Client: The target is a NusG-like N-terminal domain-containing protein from a termite gut metagenome: MAIQQEFWFITHTESKRELYIGGLLEELNVIHYLPTYIVARQTRNEQYKRIKVPTVNNLLFIKATEENFLALVKNKSYNLCYIKDPDTDLPLTVPDKQMNAFMYLLNRSSRKALILPENNVTKGDNVRITGGDFFGMEEEAVQIGGKTYLTARIPKLFIAGIEISEDHLERLG

The starting nanobody, numbered sequentially, is: EVQLVESGGGLVQAGESLRLSCAASGSILRFFYMGWYRQPPGKQREGVAAIIGEDSISYAESVKGRFAISKANAKNTVYLQMNSLRPEDTAVYYCKVNQLAADYWGQGTQVTVSS

Predicted starting complex, target first:
């Protein structure tokens, strides 16, 4: 079988099925990303358990060839809807560089990322991270509510942000 | 599963050079992040140098001009050339790589710079 180029696609799942669909994709050996964070939840016995919850409800990223991706979406048992690129009416894709930066940013924080629609965020400064867990990243930093966030942008969709210290960034000229 | 093997550490005198290597096995996919951290005695771990993507390179200010990071994609290996070493460069050096959403760390290699 000829190997075609793979792309990162974005889907909406049904409410509260993100983890379930992620598990099915894992069994199928389909590369995917479901951003999650950890919350402590008190049980009935007043014990705490740490559980994973989706960072963005209903959202699941899938890396596949276009053919294989469309086959997944057509499978009604998964009930997935892909997000369209508004300029091309084809499935929206995320370039590998931006997707890798997004995953790198979110994977290093157990805290919930700030997620905002792209056009709700004033453009910030380009920065290089000089310390901490994000050392070496070059991304946009924005000010929101007096706090500084290192961001990763998913074009035409949203910005994800993690709060960082001003001590750990260098603004690029 | 990705496994990392660091090498090249040791004891040297100030002003000398060392070359660290970190070879990754267990995957043939390229890494988004390949880099080096260090932990000086009694201090927190800090970033030293990183290659992000194919050609974006960052250095800590304290090592700029003295250290050079490079990679050999065919060998899945990242290198750190450390020139003009100073006693304050003494630390355990760790390599770190990232593939998809997973981070992998080496076990560390000691670099000791005597005056």
């Amino acid at each position: 079988m000829a190997i075609q180029q793979e792309f990162w696609f974005i889907t909406h799942t049904e409410s509260k099925r993100e983890l379930y669909i992620g598990g099915l994709l894992e069994e199928l050996n389909v590369i995917h990303y479901l951003p999650t964070y950890i919350v402590a939840r008190q049980t009935r016995n007043e014990q705490y358990k740490r559980i994973k919850v989706p960072t963005v409800n209903n959202l699941l990223f899938i890396k596949a060839t276009e053919e294989n991706f469309l086959a997944l979406v057509k499978n009604k048992s998964y009930n997935l809807c892909y997000i369209k690129d508004p300029d091309t009416d084809l499935p929206l894709t995320v370039p590998d560089k931006q997707m890798n930066a997004f995953m790198y940013l979110l994977n290093r924080s157990s805290r919930k990322a700030l997620i905002l629609p792209e056009n709700n965020v004033t453009k910030g400064d380009n920065v290089r991270i000089t310390g901490g867990d994000f050392f070496g990243m070059e991304e946009e930093a924005v000010q929101i509510g007096g706090k500084t966030y290192l961001t990763a942008r998913i074009p035409k969709l949203f910005i994800a942000g993690i709060e960082i210290s001003e001590d750990h960034l260098e603004r690029l000229g | 599963e990705v496994q990392l093997v660091e090498s090249g550490g040791g004891l040297v005198q100030a002003g000398e050079s060392l070359r660290l290597s970190c070879a990754a096995s267990g995957s043939i996919l390229r890494f988004f992040y390949m880099g080096w951290y260090r932990q000086p005695p009694g201090k927190q771990r800090e970033g030293v140098a990183a290659i992000i993507g194919e050609d974006s390179i960052s250095y800590a200010e304290s090592v700029k001009g003295r250290f050079a990071i490079s990679k050999a994609n065919a060998k899945n290996t990242v290198y750190l050339q450390m020139n003009s070493l100073r006693p304050e460069d003494t630390a355990v050096y760790y390599c770190k790589v990232n593939q998809l959403a997973a981070d992998y760390w080496g076990q560390g290699t000691q670099v000791t710079v005597s005056s």

Where does it sit?

Consultant: Against a helical stretch of the target, Asn100 to Arg108, and the loop and strand from Gly132 to Glu139, with target Trp8, Ile31 and Tyr33 also contributing. The structures are computed, and every verdict on binding reflects a model's assessment of the interface, not a measurement.

Client: With the start as our reference, what does F32L+Y33N+D103S do in round one?

Consultant: It is far less likely to bind, by the model, and has no reliable pose. In the reference, binder Phe32 and Tyr33 lie against target Tyr104, Tyr33 hydrogen-bonds to target Phe135's backbone, and binder Asp103 pairs with target Arg108. Losing both aromatic rings may be the problem.

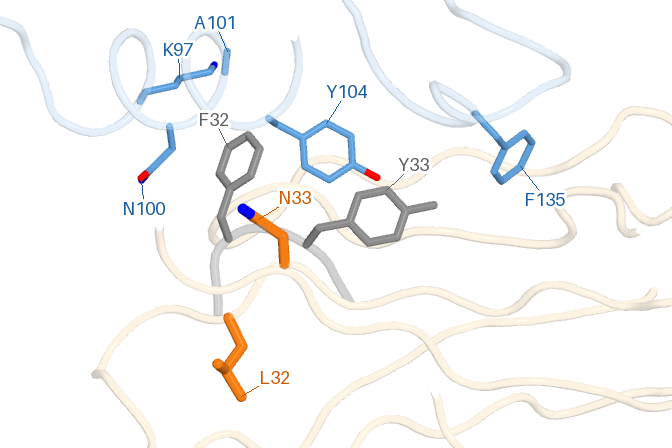
F32L+Y33N overlaid on the earlier pose near target Tyr104 and Phe135, with old side chains gray, new ones orange and target residues blue. These views use one predicted model apiece and draw its polar contacts as dashes; the text goes by what most predictions agree on, which may be fewer bonds.

Client: And Y59F+K96G+A101V?

Consultant: Predicted affinity decreases sharply, again without a trustworthy pose. Glycine cannot make binder Lys96's hydrogen bond to target Tyr104, and branched valine may crowd the spot where binder Ala101 meets target Tyr33. Binder Tyr59 only grazed the target.

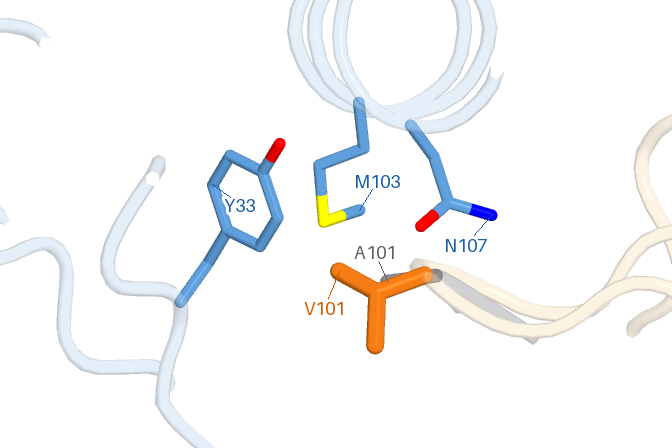
A101V overlaid on the earlier pose beside target Tyr33, Met103 and Asn107.

Client: What about A101G?

Consultant: The modelled interaction gets stronger, making this the reference. The CDR3 residue stops packing against target Tyr33 but keeps its backbone hydrogen bond to target Asn107. Glycine's flexibility may let the loop settle more comfortably.

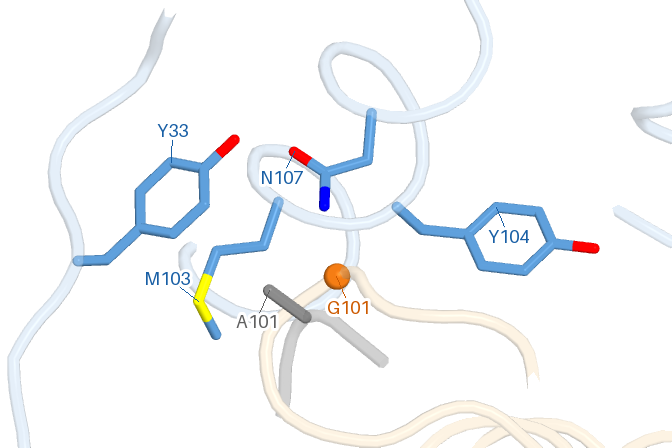
A101G near target Tyr33 and Asn107.

Client: How does I28T+F32Y+S56L fare?

Consultant: It is superior by the score and becomes the reference. Binder Tyr32 retains phenylalanine's packing against target Asn100, Ala101 and Tyr104. In CDR2, Leu56 reaches target Glu138, which serine did not, and binder Ala60 now meets target Phe135. Position 28 makes no lasting contact either way. The added packing plausibly helps, but no replacement can be singled out.

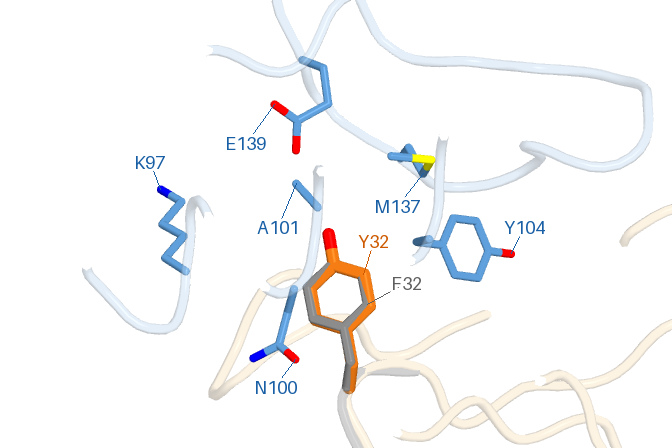
F32Y beside target Asn100, Ala101 and Tyr104.

Client: What happens with S58G+Y59F+L100R?

Consultant: It is predicted to destabilize the complex severely, leaving no dependable pose. Glycine removes the hydroxyl with which binder Ser58 bonds to target Gly136's backbone. Arginine puts a charge where binder Leu100 rested on nonpolar target Trp8, Ile31 and Met103. Either could be costly.

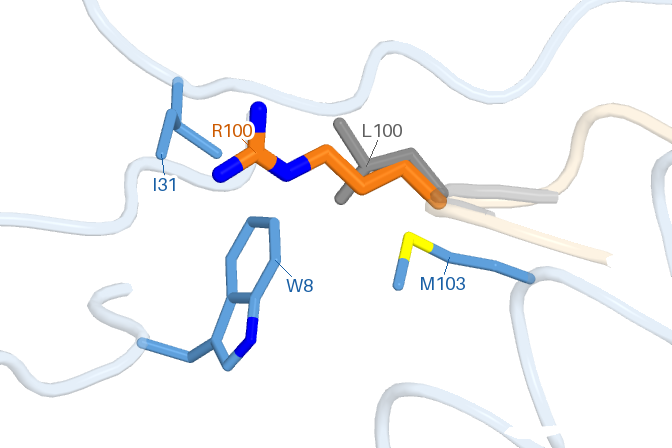
L100R overlaid on the earlier pose among target Trp8, Ile31 and Met103.

Client: And Y33W+L56I+S58L?

Consultant: It is far inferior by the score, and its placement is uncertain. Neither tryptophan nor leucine has a hydroxyl, so the bonds from binder Tyr33 and Ser58 to the target backbone are probably compromised. Isoleucine also reshapes the side chain that met target Glu138.

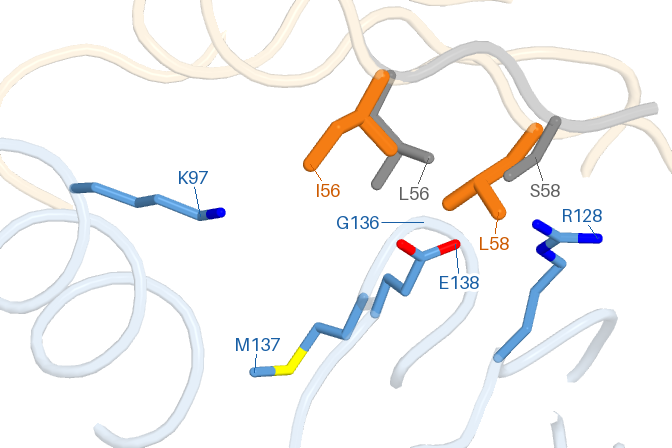
S58L+L56I near target Gly136, Met137 and Glu138.

Client: What does S58R+L100F+A102P give?

Consultant: Predicted affinity decreases. Binder Arg58 gains a salt bridge to target Glu138, but loses serine's backbone bond and approaches like-charged target Arg128. Binder Phe100 leaves target Trp8 and Ile31 for the helix, and Pro102 loses alanine's faint touch on target Asn107. Binder Leu29, Tyr32 and Tyr37 also lose contacts, suggesting a shifted fit.

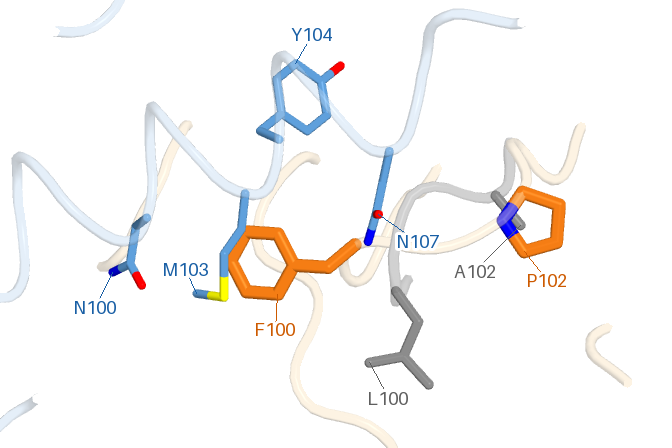
L100F+A102P near target Met103, Tyr104 and Asn107, with the old binder overlaid on the new pose.

Client: What about A102V?

Consultant: The modelled interaction is essentially unchanged, so the reference stays. Valine, like alanine, only brushes target Asn107.

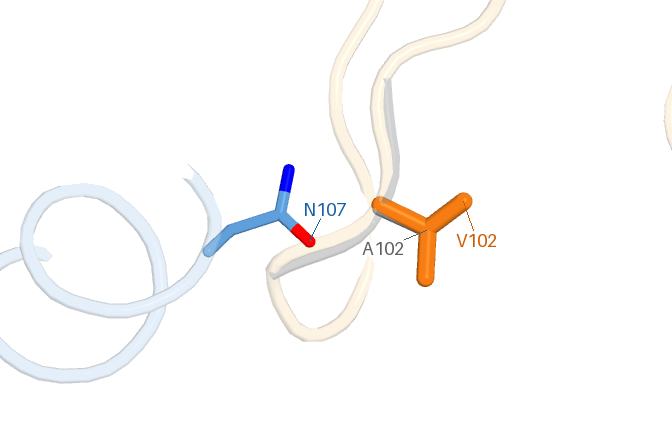
A102V beside target Asn107.

Client: And R30P+I52V+A102V?

Consultant: This is more likely to bind, by the model, and takes over as the reference. Binder Val52 keeps isoleucine's contact with target Gly136 but not Met137, and binder Ala60 leaves target Phe135. Neither arginine nor proline at 30 engages the target steadily. A102V alone was neutral, which points toward the other replacements, though the contacts don't explain the gain.

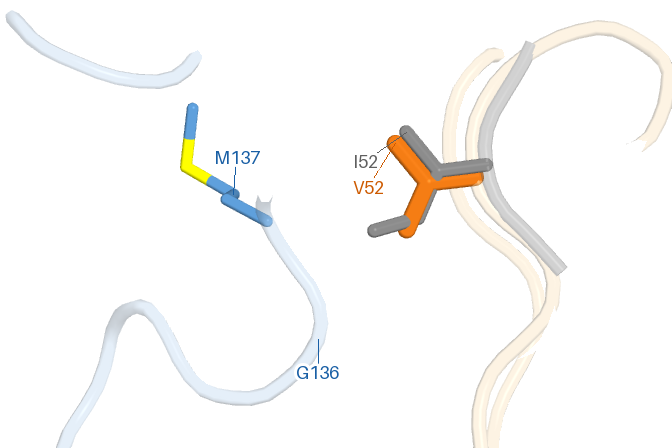
I52V beside target Gly136 and Met137.

Client: How does V102I compare?

Consultant: Predicted affinity holds about level, and Val102 stays. Isoleucine likewise just skims target Asn107, so extra bulk apparently finds little to grip.

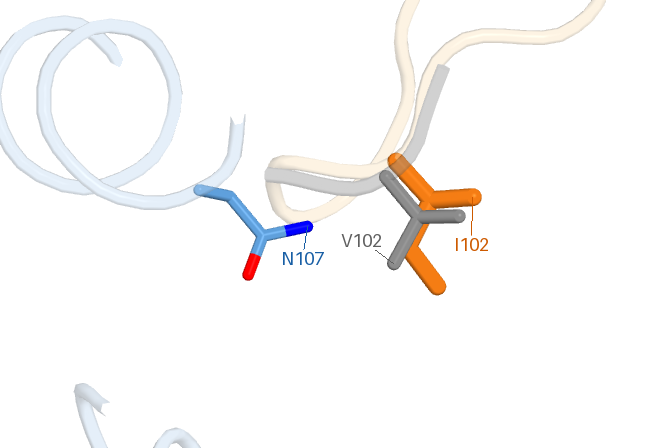
V102I beside target Asn107.

Client: What does V52H do?

Consultant: The modelled interaction gets much weaker. Valine simply packed on target Gly136; histidine also hydrogen-bonds to its backbone and reaches target Met137. However, binder Tyr33 loses its bond to target Phe135's backbone. The polar ring seems to gain its contacts at the expense of a more valuable one.

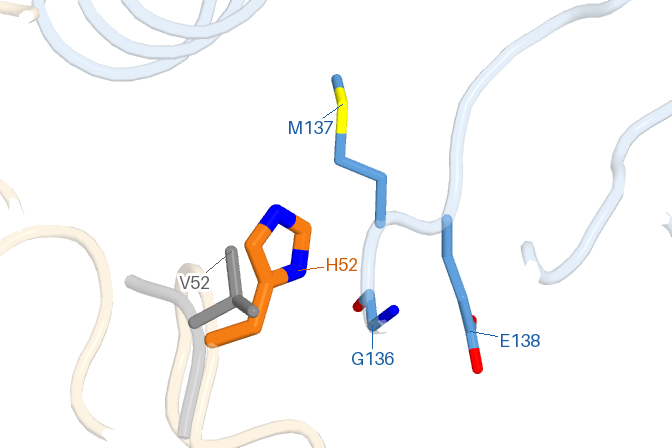
V52H near target Gly136, Met137 and Glu138.

Client: And D103S?

Consultant: It is about equal by the score and isn't carried forward. The salt bridge to target Arg108 gives way to a hydrogen bond with target Asn107, while binder Tyr37 bonds to target Gly132's backbone. These may compensate, which suggests round one suffered mainly from its CDR1 replacements.

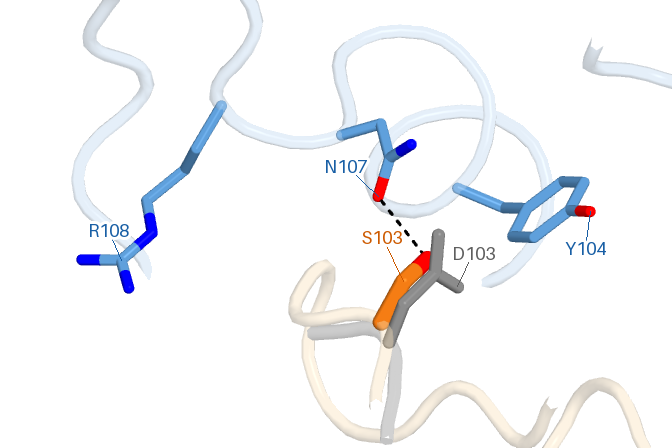
D103S near target Asn107 and Arg108.

Client: What about L56V+Y59D+G101A?

Consultant: It is predicted to destabilize the complex. Binder Val56 still meets target Glu138, and Asp59, like tyrosine, hardly reaches target Phe135. Binder Ala101 keeps the backbone bond and adds packing on target Tyr33, Met103 and Asn107, but binder Leu100 loses target Trp8 and Met103. The methyl may displace its neighbor, consistent with glycine's earlier advantage.

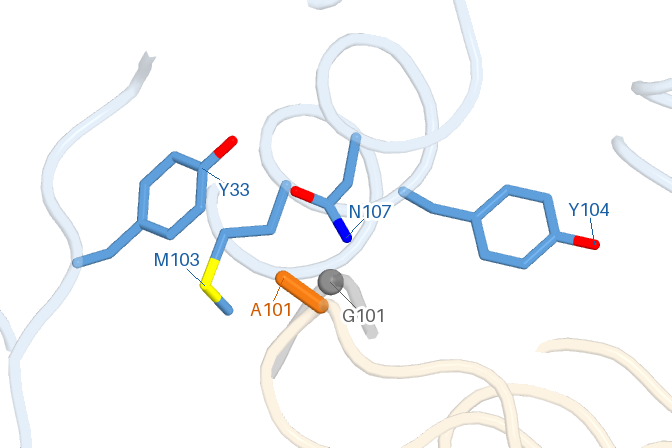
G101A near target Tyr33, Met103 and Asn107.

Client: How does Y32W+N98T+L100W fare?

Consultant: Predicted affinity decreases greatly. Binder Trp32 and Thr98 keep their predecessors' partners, including target Tyr104. Binder Trp100 retains target Trp8 and Met103 but trades Ile31 for Lys63. Oversized rings may fit poorly, though the contacts alone hardly explain so large a drop.

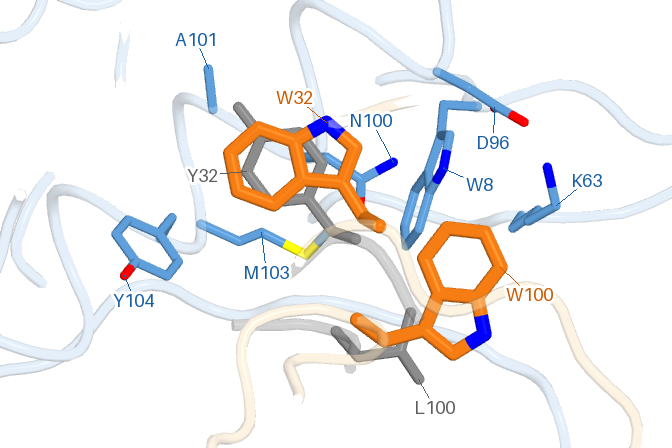
L100W+Y32W near target Trp8, Lys63, Met103 and Tyr104.

Client: And Y59F?

Consultant: By the model, it is about as likely to bind, so Tyr59 stays. Either ring only grazes target Phe135. The earlier losses involving Y59F therefore probably came from the accompanying replacements.

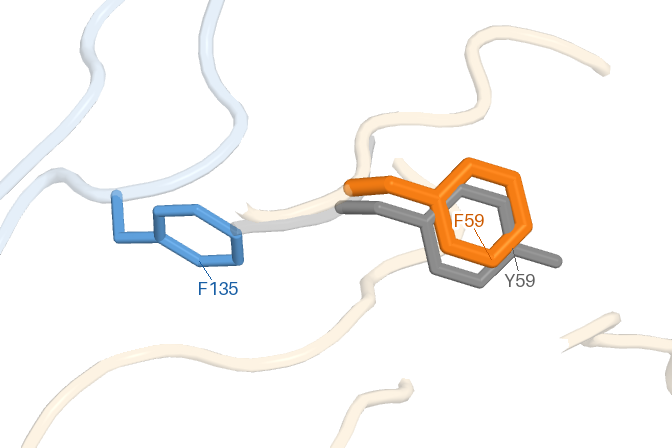
Y59F beside target Phe135.

Client: Which design is best overall?

Consultant: The reference from round nine, carrying I28T+R30P+F32Y+I52V+S56L+A101G+A102V. It is far superior to the start by the score, with a confidently predicted interface: EVQLVESGGGLVQAGESLRLSCAASGSTLPFYYMGWYRQPPGKQREGVAAIVGEDLISYAESVKGRFAISKANAKNTVYLQMNSLRPEDTAVYYCKVNQLGVDYWGQGTQVTVSS

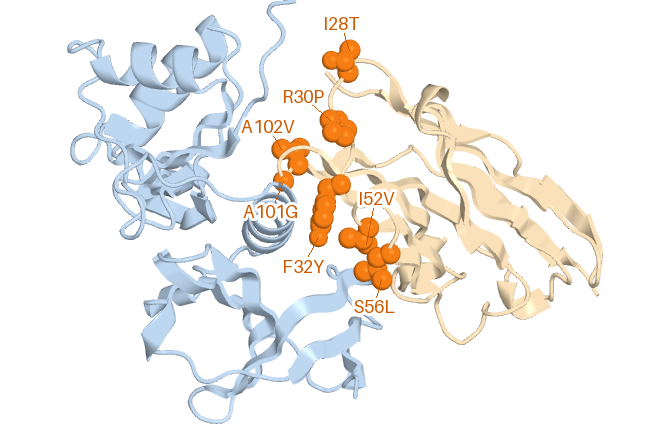
The final complex, target pale blue and binder pale orange, with side chains that differ from the start as orange spheres.

Client: So what does this target want?

Consultant: The predictions favor surrounding target Tyr104 with binder Tyr32, Tyr33, Lys96 and Asn98. They favor hydroxyls at binder 33 and 58 for the backbone of target Phe135 and Gly136, a compact nonpolar residue at 52, and leucine at 56 against target Glu138. In CDR3, they favor Leu100 on the target's Trp8, Ile31 and Met103 patch, followed by glycine bonding to target Asn107.

Binder 59 accepts phenylalanine, 102 alanine, valine or isoleucine, and 103 serine. Avoid histidine at 52 and side chains at 101. Charge or large rings at 100, and replacing Tyr33 or Ser58, also look unfavorable, although that evidence comes only from combined replacements.